# Design review: a minibinder against a pyrroline-5-carboxylate reductase domain

The binder covers a largely hydrophobic surface made of a helical patch and an adjoining β-strand with its flanking loops. The target is the pyrroline-5-carboxylate reductase catalytic N-terminal domain-containing protein from a Deltaproteobacteria bacterium.

Target sequence: MKLALIGGGNMGGALLKAFVKSGILPAQQTLLIEPDQQKREMLVQETHCRAKADLDDEISGVDAMLLAVKPQSASALMPQLKPFVAGDPLLISVMAGVSM

Starting minibinder, 77 residues: SSILEEKGEIIVKQIIKFLKEFGLPVDEDGEPVFYIDVDKPSGNKSLVIVVYVDEDGDADVYVYDKNDDKIAEFVLN

The predicted pose of the binder on its target:
Amino acid sequence: MKLALIGGGNMGGALLKAFVKSGILPAQQTLLIEPDQQKREMLVQETHCRAKADLDDEISGVDAMLLAVKPQSASALMPQLKPFVAGDPLLISVMAGVSM
Amino acid sequence: SSILEEKGEIIVKQIIKFLKEFGLPVDEDGEPVFYIDVDKPSGNKSLVIVVYVDEDGDADVYVYDKNDDKIAEFVLN
């Protein structure tokens, strides 16, 4: 299973580490999208997943996209994903304590 | 299982397990709850999953369709 995780903040980073540690997602089949260089580099060192600062064509082949961003960021993100969703992936958003 | 497909179920269950074990987020009212939206660009599958964690550490899971109708309810422990 190939996954793109979009957002390496507190929740997204913790989910990434848990998925890799549990063995559910091989690090080589997981792509982190995180614009913050420090967060991105730290998570790569901890998980050995692949990571990029920005969306690109690599995410077009994933089975699922996990959106771990705040709601206001999610509104701006959804239009940006449209070029990459021809494969009809599952889009999964996790929001803490916020009605969606 | 048919609503989420096998891959989606694995991901969703792992998210619930992680959040229930490692300090659940709370809503603005302090309730230990989180929401999972599952969608497909084709528009065929749209779910909102609401998860509450009780004091015994069990997750009470509620699944709603695009019309806000509850279509499933179960417990994960």

The binder's first strand pairs with the target through backbone hydrogen bonds to L91, S93, M95 and G97. Its first helix lies across target A14, L15, A18, F19 and I92, and the loop after the strand meets target D88.

All structures here are computed, and each effect comes from a model's assessment of the interface, with nothing measured. Every step starts from the best design so far and is compared with it. Edits always refer to binder residues.

## 1. G43S

G43S is predicted to strengthen binding and is carried forward. Position 43 lies in the loop after the first strand, and neither glycine nor serine makes a lasting contact with the target. Binder S42 now packs against target D88 and binder L24 against target A96, while binder I15 loses target L15. Serine is less flexible than glycine and may steady the loop, but the contacts do not establish a cause.

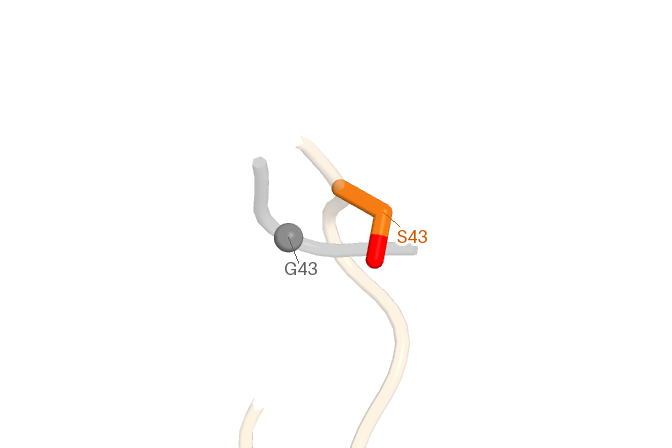
G43S in close-up, with the old side chain gray and the new one orange; target residues, blue in these views, are too distant to appear here. Each close-up shows one of several predicted models, with close polar atoms joined by dashes; the text follows the consensus of the predictions, so the two can differ.

## 2. I36E

With I36E, predicted binding is much weaker, and the edit is dropped. The isoleucine, in the pairing strand, only grazes target I92, S93 and V94, yet the glutamate variant cannot be placed reliably on the target. A charge beside this mostly nonpolar stretch is probably costly to bury, and losing a β-branched residue may also unsettle the strand.

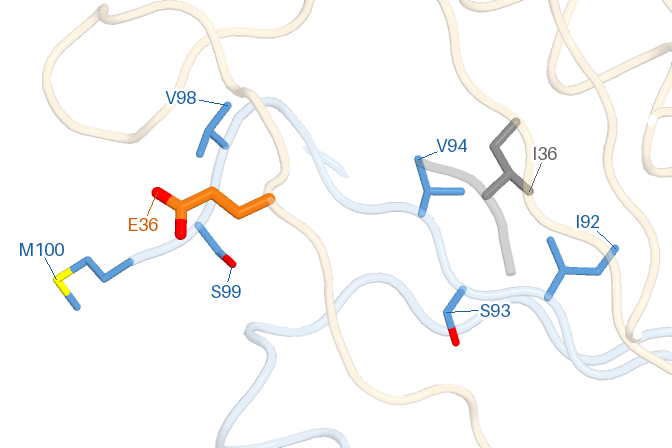
I36E laid onto the earlier design's pose, near target I92, S93 and V94.

## 3. F34D

F34D is expected to reduce affinity greatly and is not kept. The phenylalanine, also in the first strand, rests against target A96; with aspartate, the model finds no convincing bound arrangement. Aspartate is short, charged and poorly suited to strands, so it plausibly removes nonpolar cover and disturbs the backbone pairing at once.

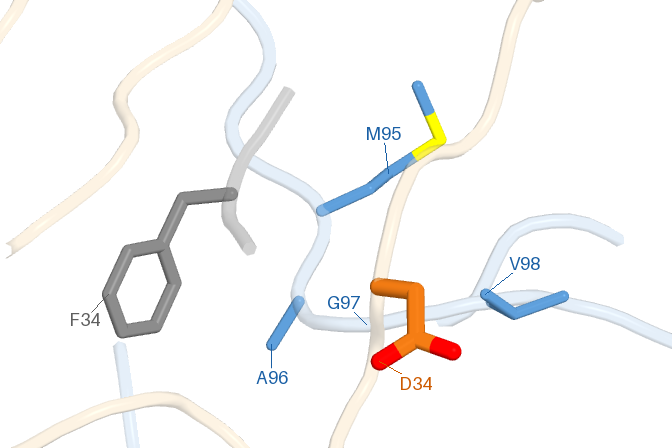
F34D superimposed on the earlier design's pose, with target M95, A96, G97 and V98.

## 4. K7L/F18P

Computed binding goes down with K7L/F18P, so both edits are set aside. In the binder's helix, K7 packs against target M1 and forms a salt bridge with target D63, and leucine keeps neither interaction. F18 covers target A14, L15 and A18, whereas proline reaches only A18. Binder Q14 also loses target F19. Proline lacks both the broad ring and the backbone NH that a helix uses, making it a likely cause, although the two edits are not separated.

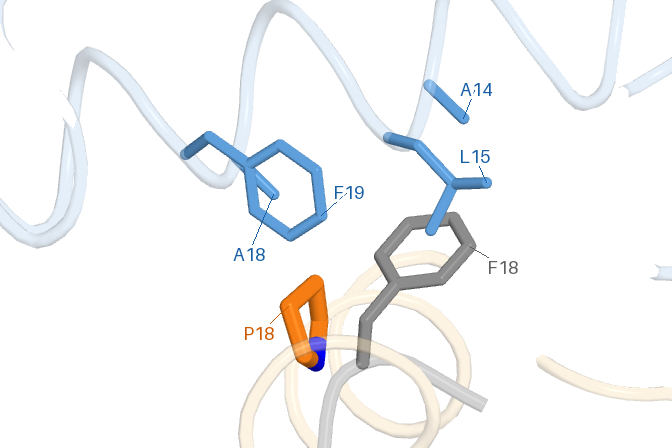
F18P beside target A14, L15, A18 and F19.

## 5. K7I/Q14I

K7I/Q14I is predicted to impair binding severely and is discarded. Before the edits, binder K7 reaches target M1 and D63, and binder Q14 lies against target F19 and I24. Afterwards there is no dependable model of the complex. Both edits replace long, flexible helix residues with a β-branched one, which may fit less well even beside nonpolar partners. Either or both could be responsible.

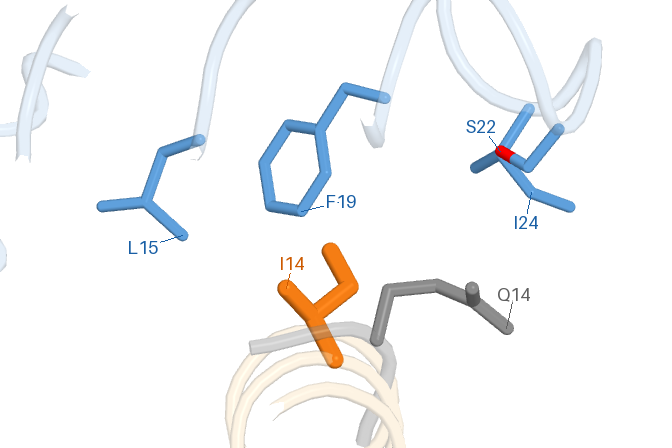
Q14I placed on the earlier design's pose, with target L15, F19, S22 and I24.

## 6. L24I/Y35R

Predicted binding is stronger with L24I/Y35R, and both edits join the best design so far. In the loop after the helix, binder position 24 gives up its contact with target A96. In the strand, R35 retains the tyrosine's backbone hydrogen bond to target M95, packs against target M95 and V98, and hydrogen-bonds to the backbone of target S99. Binder V38 also gains target L90, and binder V48 gains target M100.

Arginine seems suited to this spot because its aliphatic stem can lie along nonpolar side chains while its tip reaches exposed backbone. That makes Y35R the more visible explanation, though it is never tested alone.

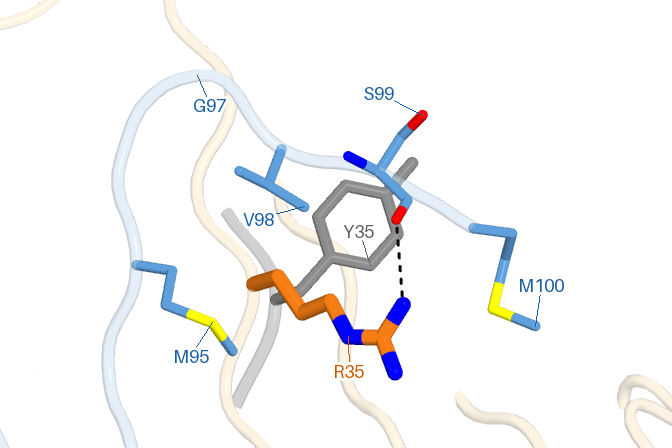
Y35R with target M95, G97, V98, S99 and M100.

## 7. V48F

V48F is predicted to weaken binding, so valine stays. Both side chains contact target M100 from the binder's second strand. With phenylalanine, however, binder V50 loses M100 and binder P41 loses target D88. The larger ring may displace its neighbor from the methionine without adding a new partner.

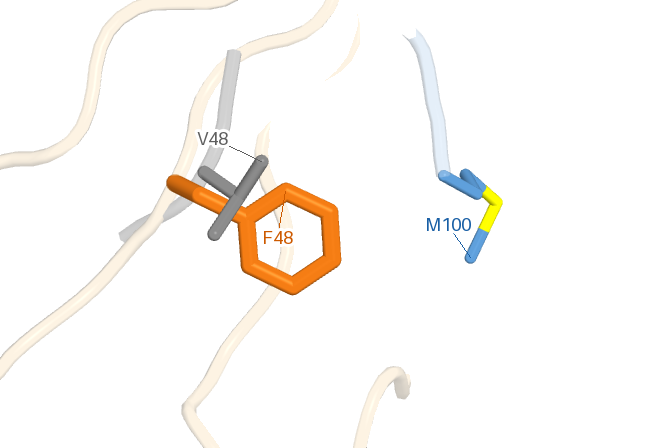
V48F next to target M100.

## 8. L4Y/V12R

Computed binding goes down sharply with L4Y/V12R, and neither edit is retained. L4, near the binder's N-terminus, only brushes target L90, and V12 in the helix has no regular target partner. The variant's position on the target is uncertain, and the old contacts do little to explain why. Tyrosine might crowd L90, or arginine might disturb the helix's packing within the binder.

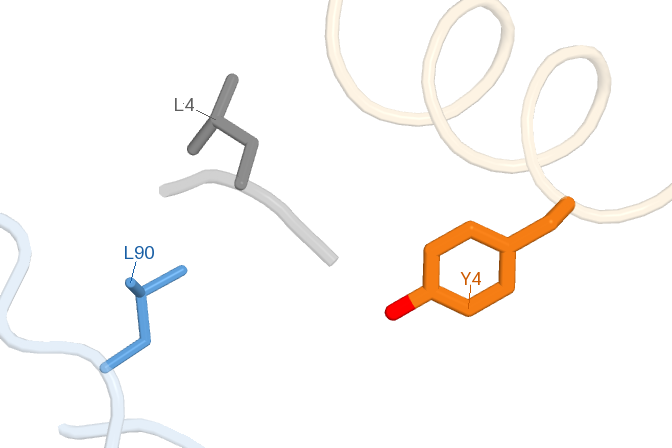
L4Y overlaid on the earlier design's pose, beside target L90.

## 9. I11A/D37E

I11A/D37E is expected to reduce affinity and is left behind. In the helix, binder I11 touches target M1 and I92, while alanine reaches only M1. In the strand, E37 preserves the backbone hydrogen bond to target S93 and adds packing against target M95. Lost hydrophobic contact at I92 is a reasonable explanation, but the glutamate's own effect is unknown.

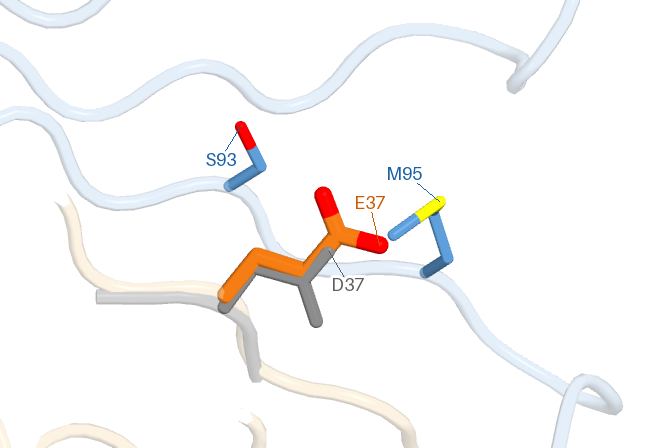
D37E with target S93 and M95.

## 10. I11L/Y62E

I11L/Y62E is predicted to improve binding, and the pair is carried forward. Binder L11 keeps target I92 and trades target M1 for target L3 and F19. Around it, binder L4 gains target L90, binder I15 gains target I92 and binder F18 gains target F19, while binder K7 loses target M1. Position 62, in the third strand, makes no sustained target contact as tyrosine or glutamate.

Leucine branches farther from the backbone than isoleucine, which favors a helix and may let it reach further into this hydrophobic cluster. An indirect contribution from Y62E remains possible.

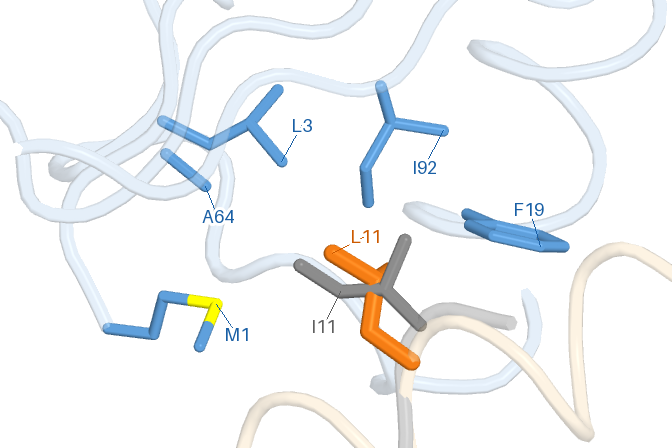
I11L among target M1, L3, F19, A64 and I92.

## 11. F34Y/D68Y

Predicted binding is essentially unchanged by F34Y/D68Y, and the pair is not adopted. Binder F34 now lies against target M11 and A96, and tyrosine does the same. Binder position 68, in a loop, contacts target M100 with either side chain, while binder V50 loses target S99. Set beside F34D, this suggests that position 34 tolerates a polar tip as long as the aromatic ring remains.

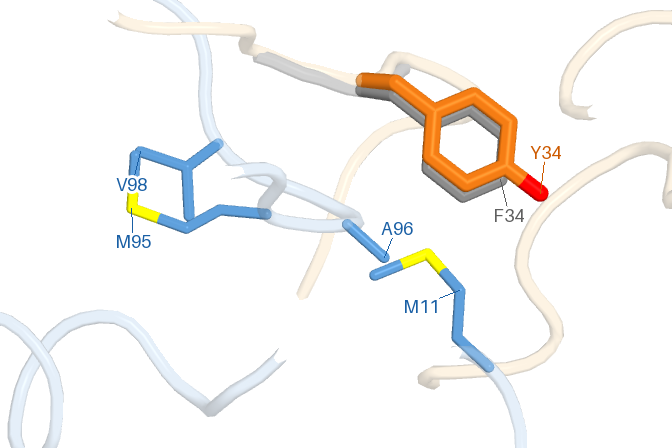
F34Y with target M11, M95, A96 and V98.

## 12. D39L/K40W

D39L/K40W leaves computed binding about level, so the best design so far stands. At the end of the binder's strand, L39 keeps the backbone hydrogen bond to target L91 and adds packing against it. In the following loop, W40 gives up the lysine's salt bridge and hydrogen bond with target D88 and rests on target L90. Binder L4 loses L90, and binder L11 and F18 lose target F19. The new nonpolar contacts may simply offset these losses.

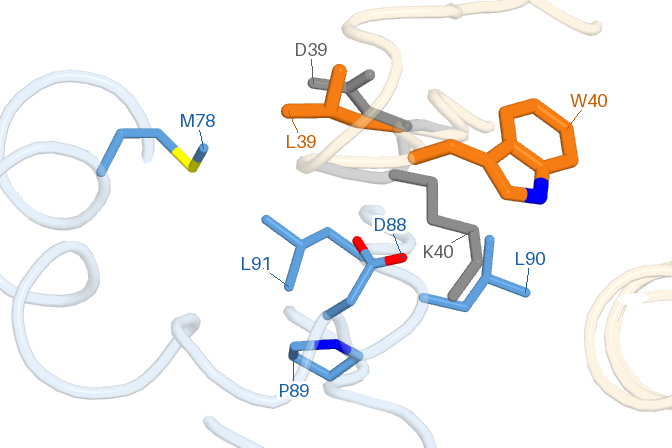
D39L/K40W with target M78, D88, P89, L90 and L91.

## 13. F18N/I36A

With F18N/I36A, predicted binding is far weaker, and both edits are dropped. Binder F18 spans target A14, L15, A18 and F19, and binder I36 packs against target V94. The variant has no trustworthy docked structure. The edits strip hydrophobic bulk from helix and strand together, which fits the earlier results at these positions without showing which matters more.

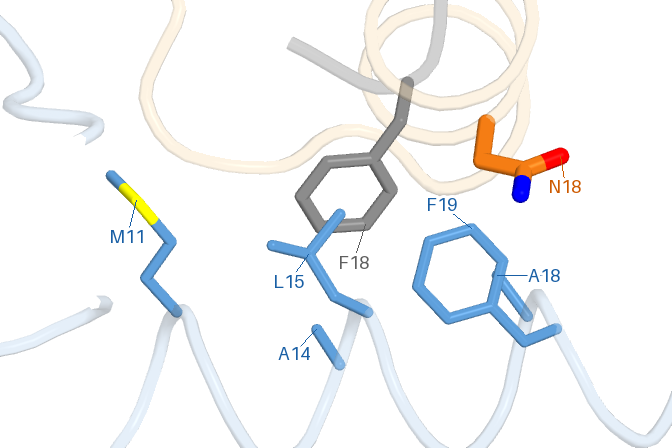
F18N with target M11, A14, L15, A18 and F19.

## 14. F18W

F18W is predicted to impair binding, so phenylalanine remains. Tryptophan still covers target A14, L15 and A18 but no longer contacts target F19, and binder I15 loses target I92. The larger ring may hold the helix a little away from the hydrophobic cluster. Together with the proline and asparagine variants, this points to a patch that suits phenylalanine's particular size and shape.

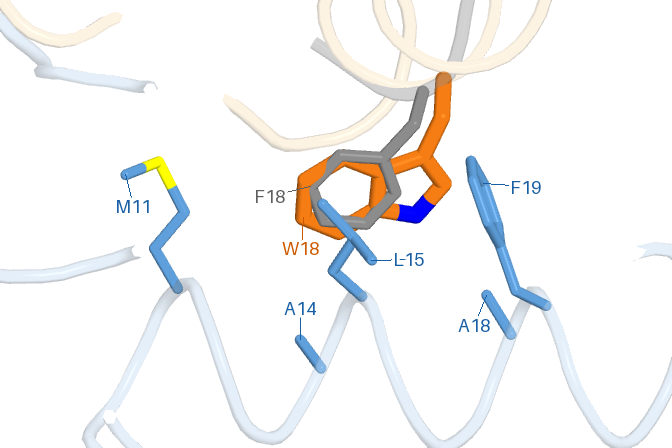
F18W against target M11, A14, L15, A18 and F19.

## 15. L11I/F22V

Computed binding goes down with L11I/F22V, and the pair is not kept. Back as isoleucine, binder position 11 contacts target M1 and I92 and loses target L3 and F19. Near the end of the helix, binder F22 covers target N10, M11 and A14, all of which valine fails to reach. Binder L4, I15 and L19 also lose nonpolar contacts. The result agrees with a preference for leucine at 11, but the missing ring at 22 could equally account for it.

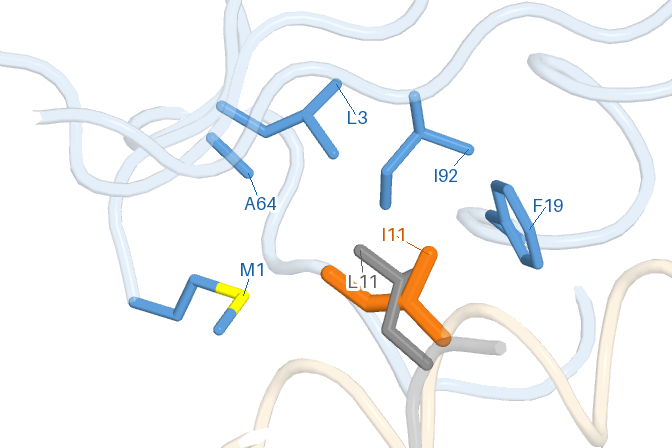
L11I with target M1, L3, F19, A64 and I92.

## 16. K7D

K7D makes no appreciable difference to predicted binding and is not carried forward. In this design, binder K7 only skims target M1, as does aspartate; the starting salt bridge to target D63 is no longer evident. Tolerance of a charge reversal suggests that the lysine now contributes little. It also casts suspicion on the accompanying edits in steps 4 and 5, although those use different substitutions in an earlier design.

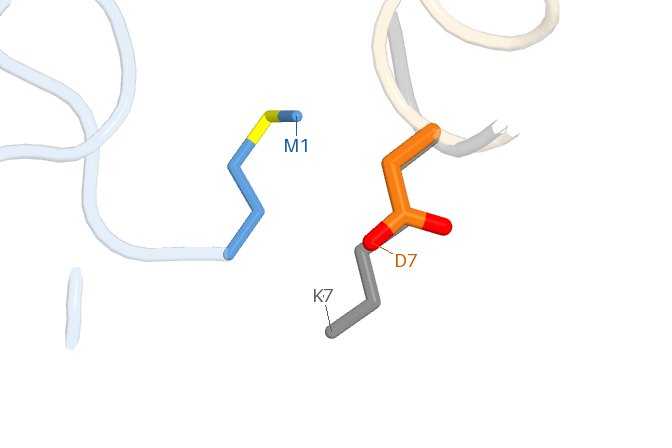
K7D near target M1.

## 17. V38F

V38F is expected to reduce affinity substantially and is discarded. From the binder's first strand, valine contacts target L90, and phenylalanine reaches target I92 as well. However, binder L4 loses L90, and binder I15 loses target L66 and I92. The ring probably wedges into space that the helix needs, so a residue that gains contact can still cost the interface overall.

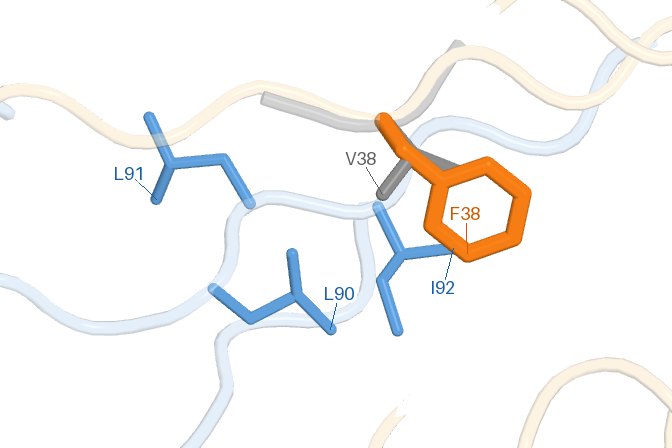
V38F with target L90, L91 and I92.

## 18. L11R

L11R is predicted to weaken binding greatly, so leucine stays. Its contacts with target L3, F19 and I92 disappear, and arginine establishes none that persist. Binder Q14 also loses target F19. Unlike the site around binder R35, this hydrophobic cluster appears to offer no polar partner for a charged tip.

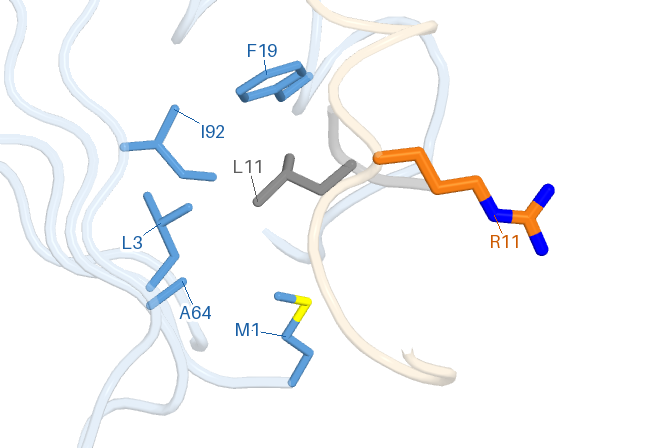
L11R with target M1, L3, F19, A64 and I92.

## 19. D39A

Predicted binding is weaker with D39A, and the edit is dropped. The backbone hydrogen bond from this strand position to target L91 survives, and binder K40 gains target L90, so the contacts do not explain the decline. Leucine is tolerated here alongside K40W, which argues against a strict need for negative charge.

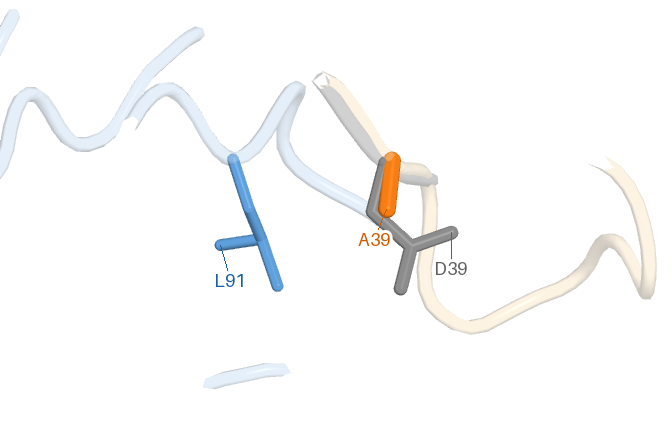
D39A beside target L91.

## The resulting design

The best design overall comes from step 10 and carries I11L/L24I/Y35R/G43S/Y62E. Its predicted binding is much stronger than that of the starting design, and its interface is modelled with confidence.

Final sequence: SSILEEKGEILVKQIIKFLKEFGIPVDEDGEPVFRIDVDKPSSNKSLVIVVYVDEDGDADVEVYDKNDDKIAEFVLN

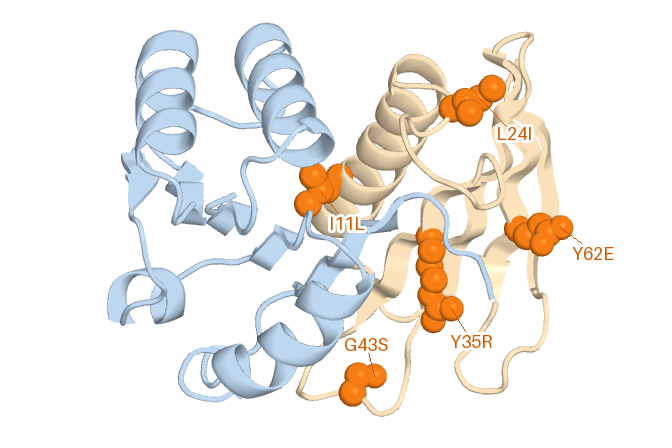
The whole final complex, with the target pale blue, the binder pale orange and the side chains that differ from the start as orange spheres.

## What this target wants from a binder

The predictions favor a strand paired along target L91 to V98, with closely fitted hydrophobic packing beside it. On that binder strand, they favor an aromatic ring at 34, a nonpolar side chain such as isoleucine at 36, and compact valine at 38. Arginine at 35, reaching the backbone of target S99, is supported as part of a paired edit.

On the binder's helix, the favored residues are leucine at 11 for target L3, F19 and I92, and phenylalanine at 18 for target A14, L15, A18 and F19. Binder Q14, I15 and F22 extend this face, though none is tested alone. At the margins, binder K40, P41 and S42 meet target D88, serine is preferred to glycine at binder 43, and binder V48 and V50 cover target M100.

The predictions argue against charge at binder positions 11, 34 and 36, larger rings at 18, 38 and 48, and alanine at 39. Added bulk brings no computed gain here, and the favored side chains are those that fit while leaving their neighbors' contacts intact.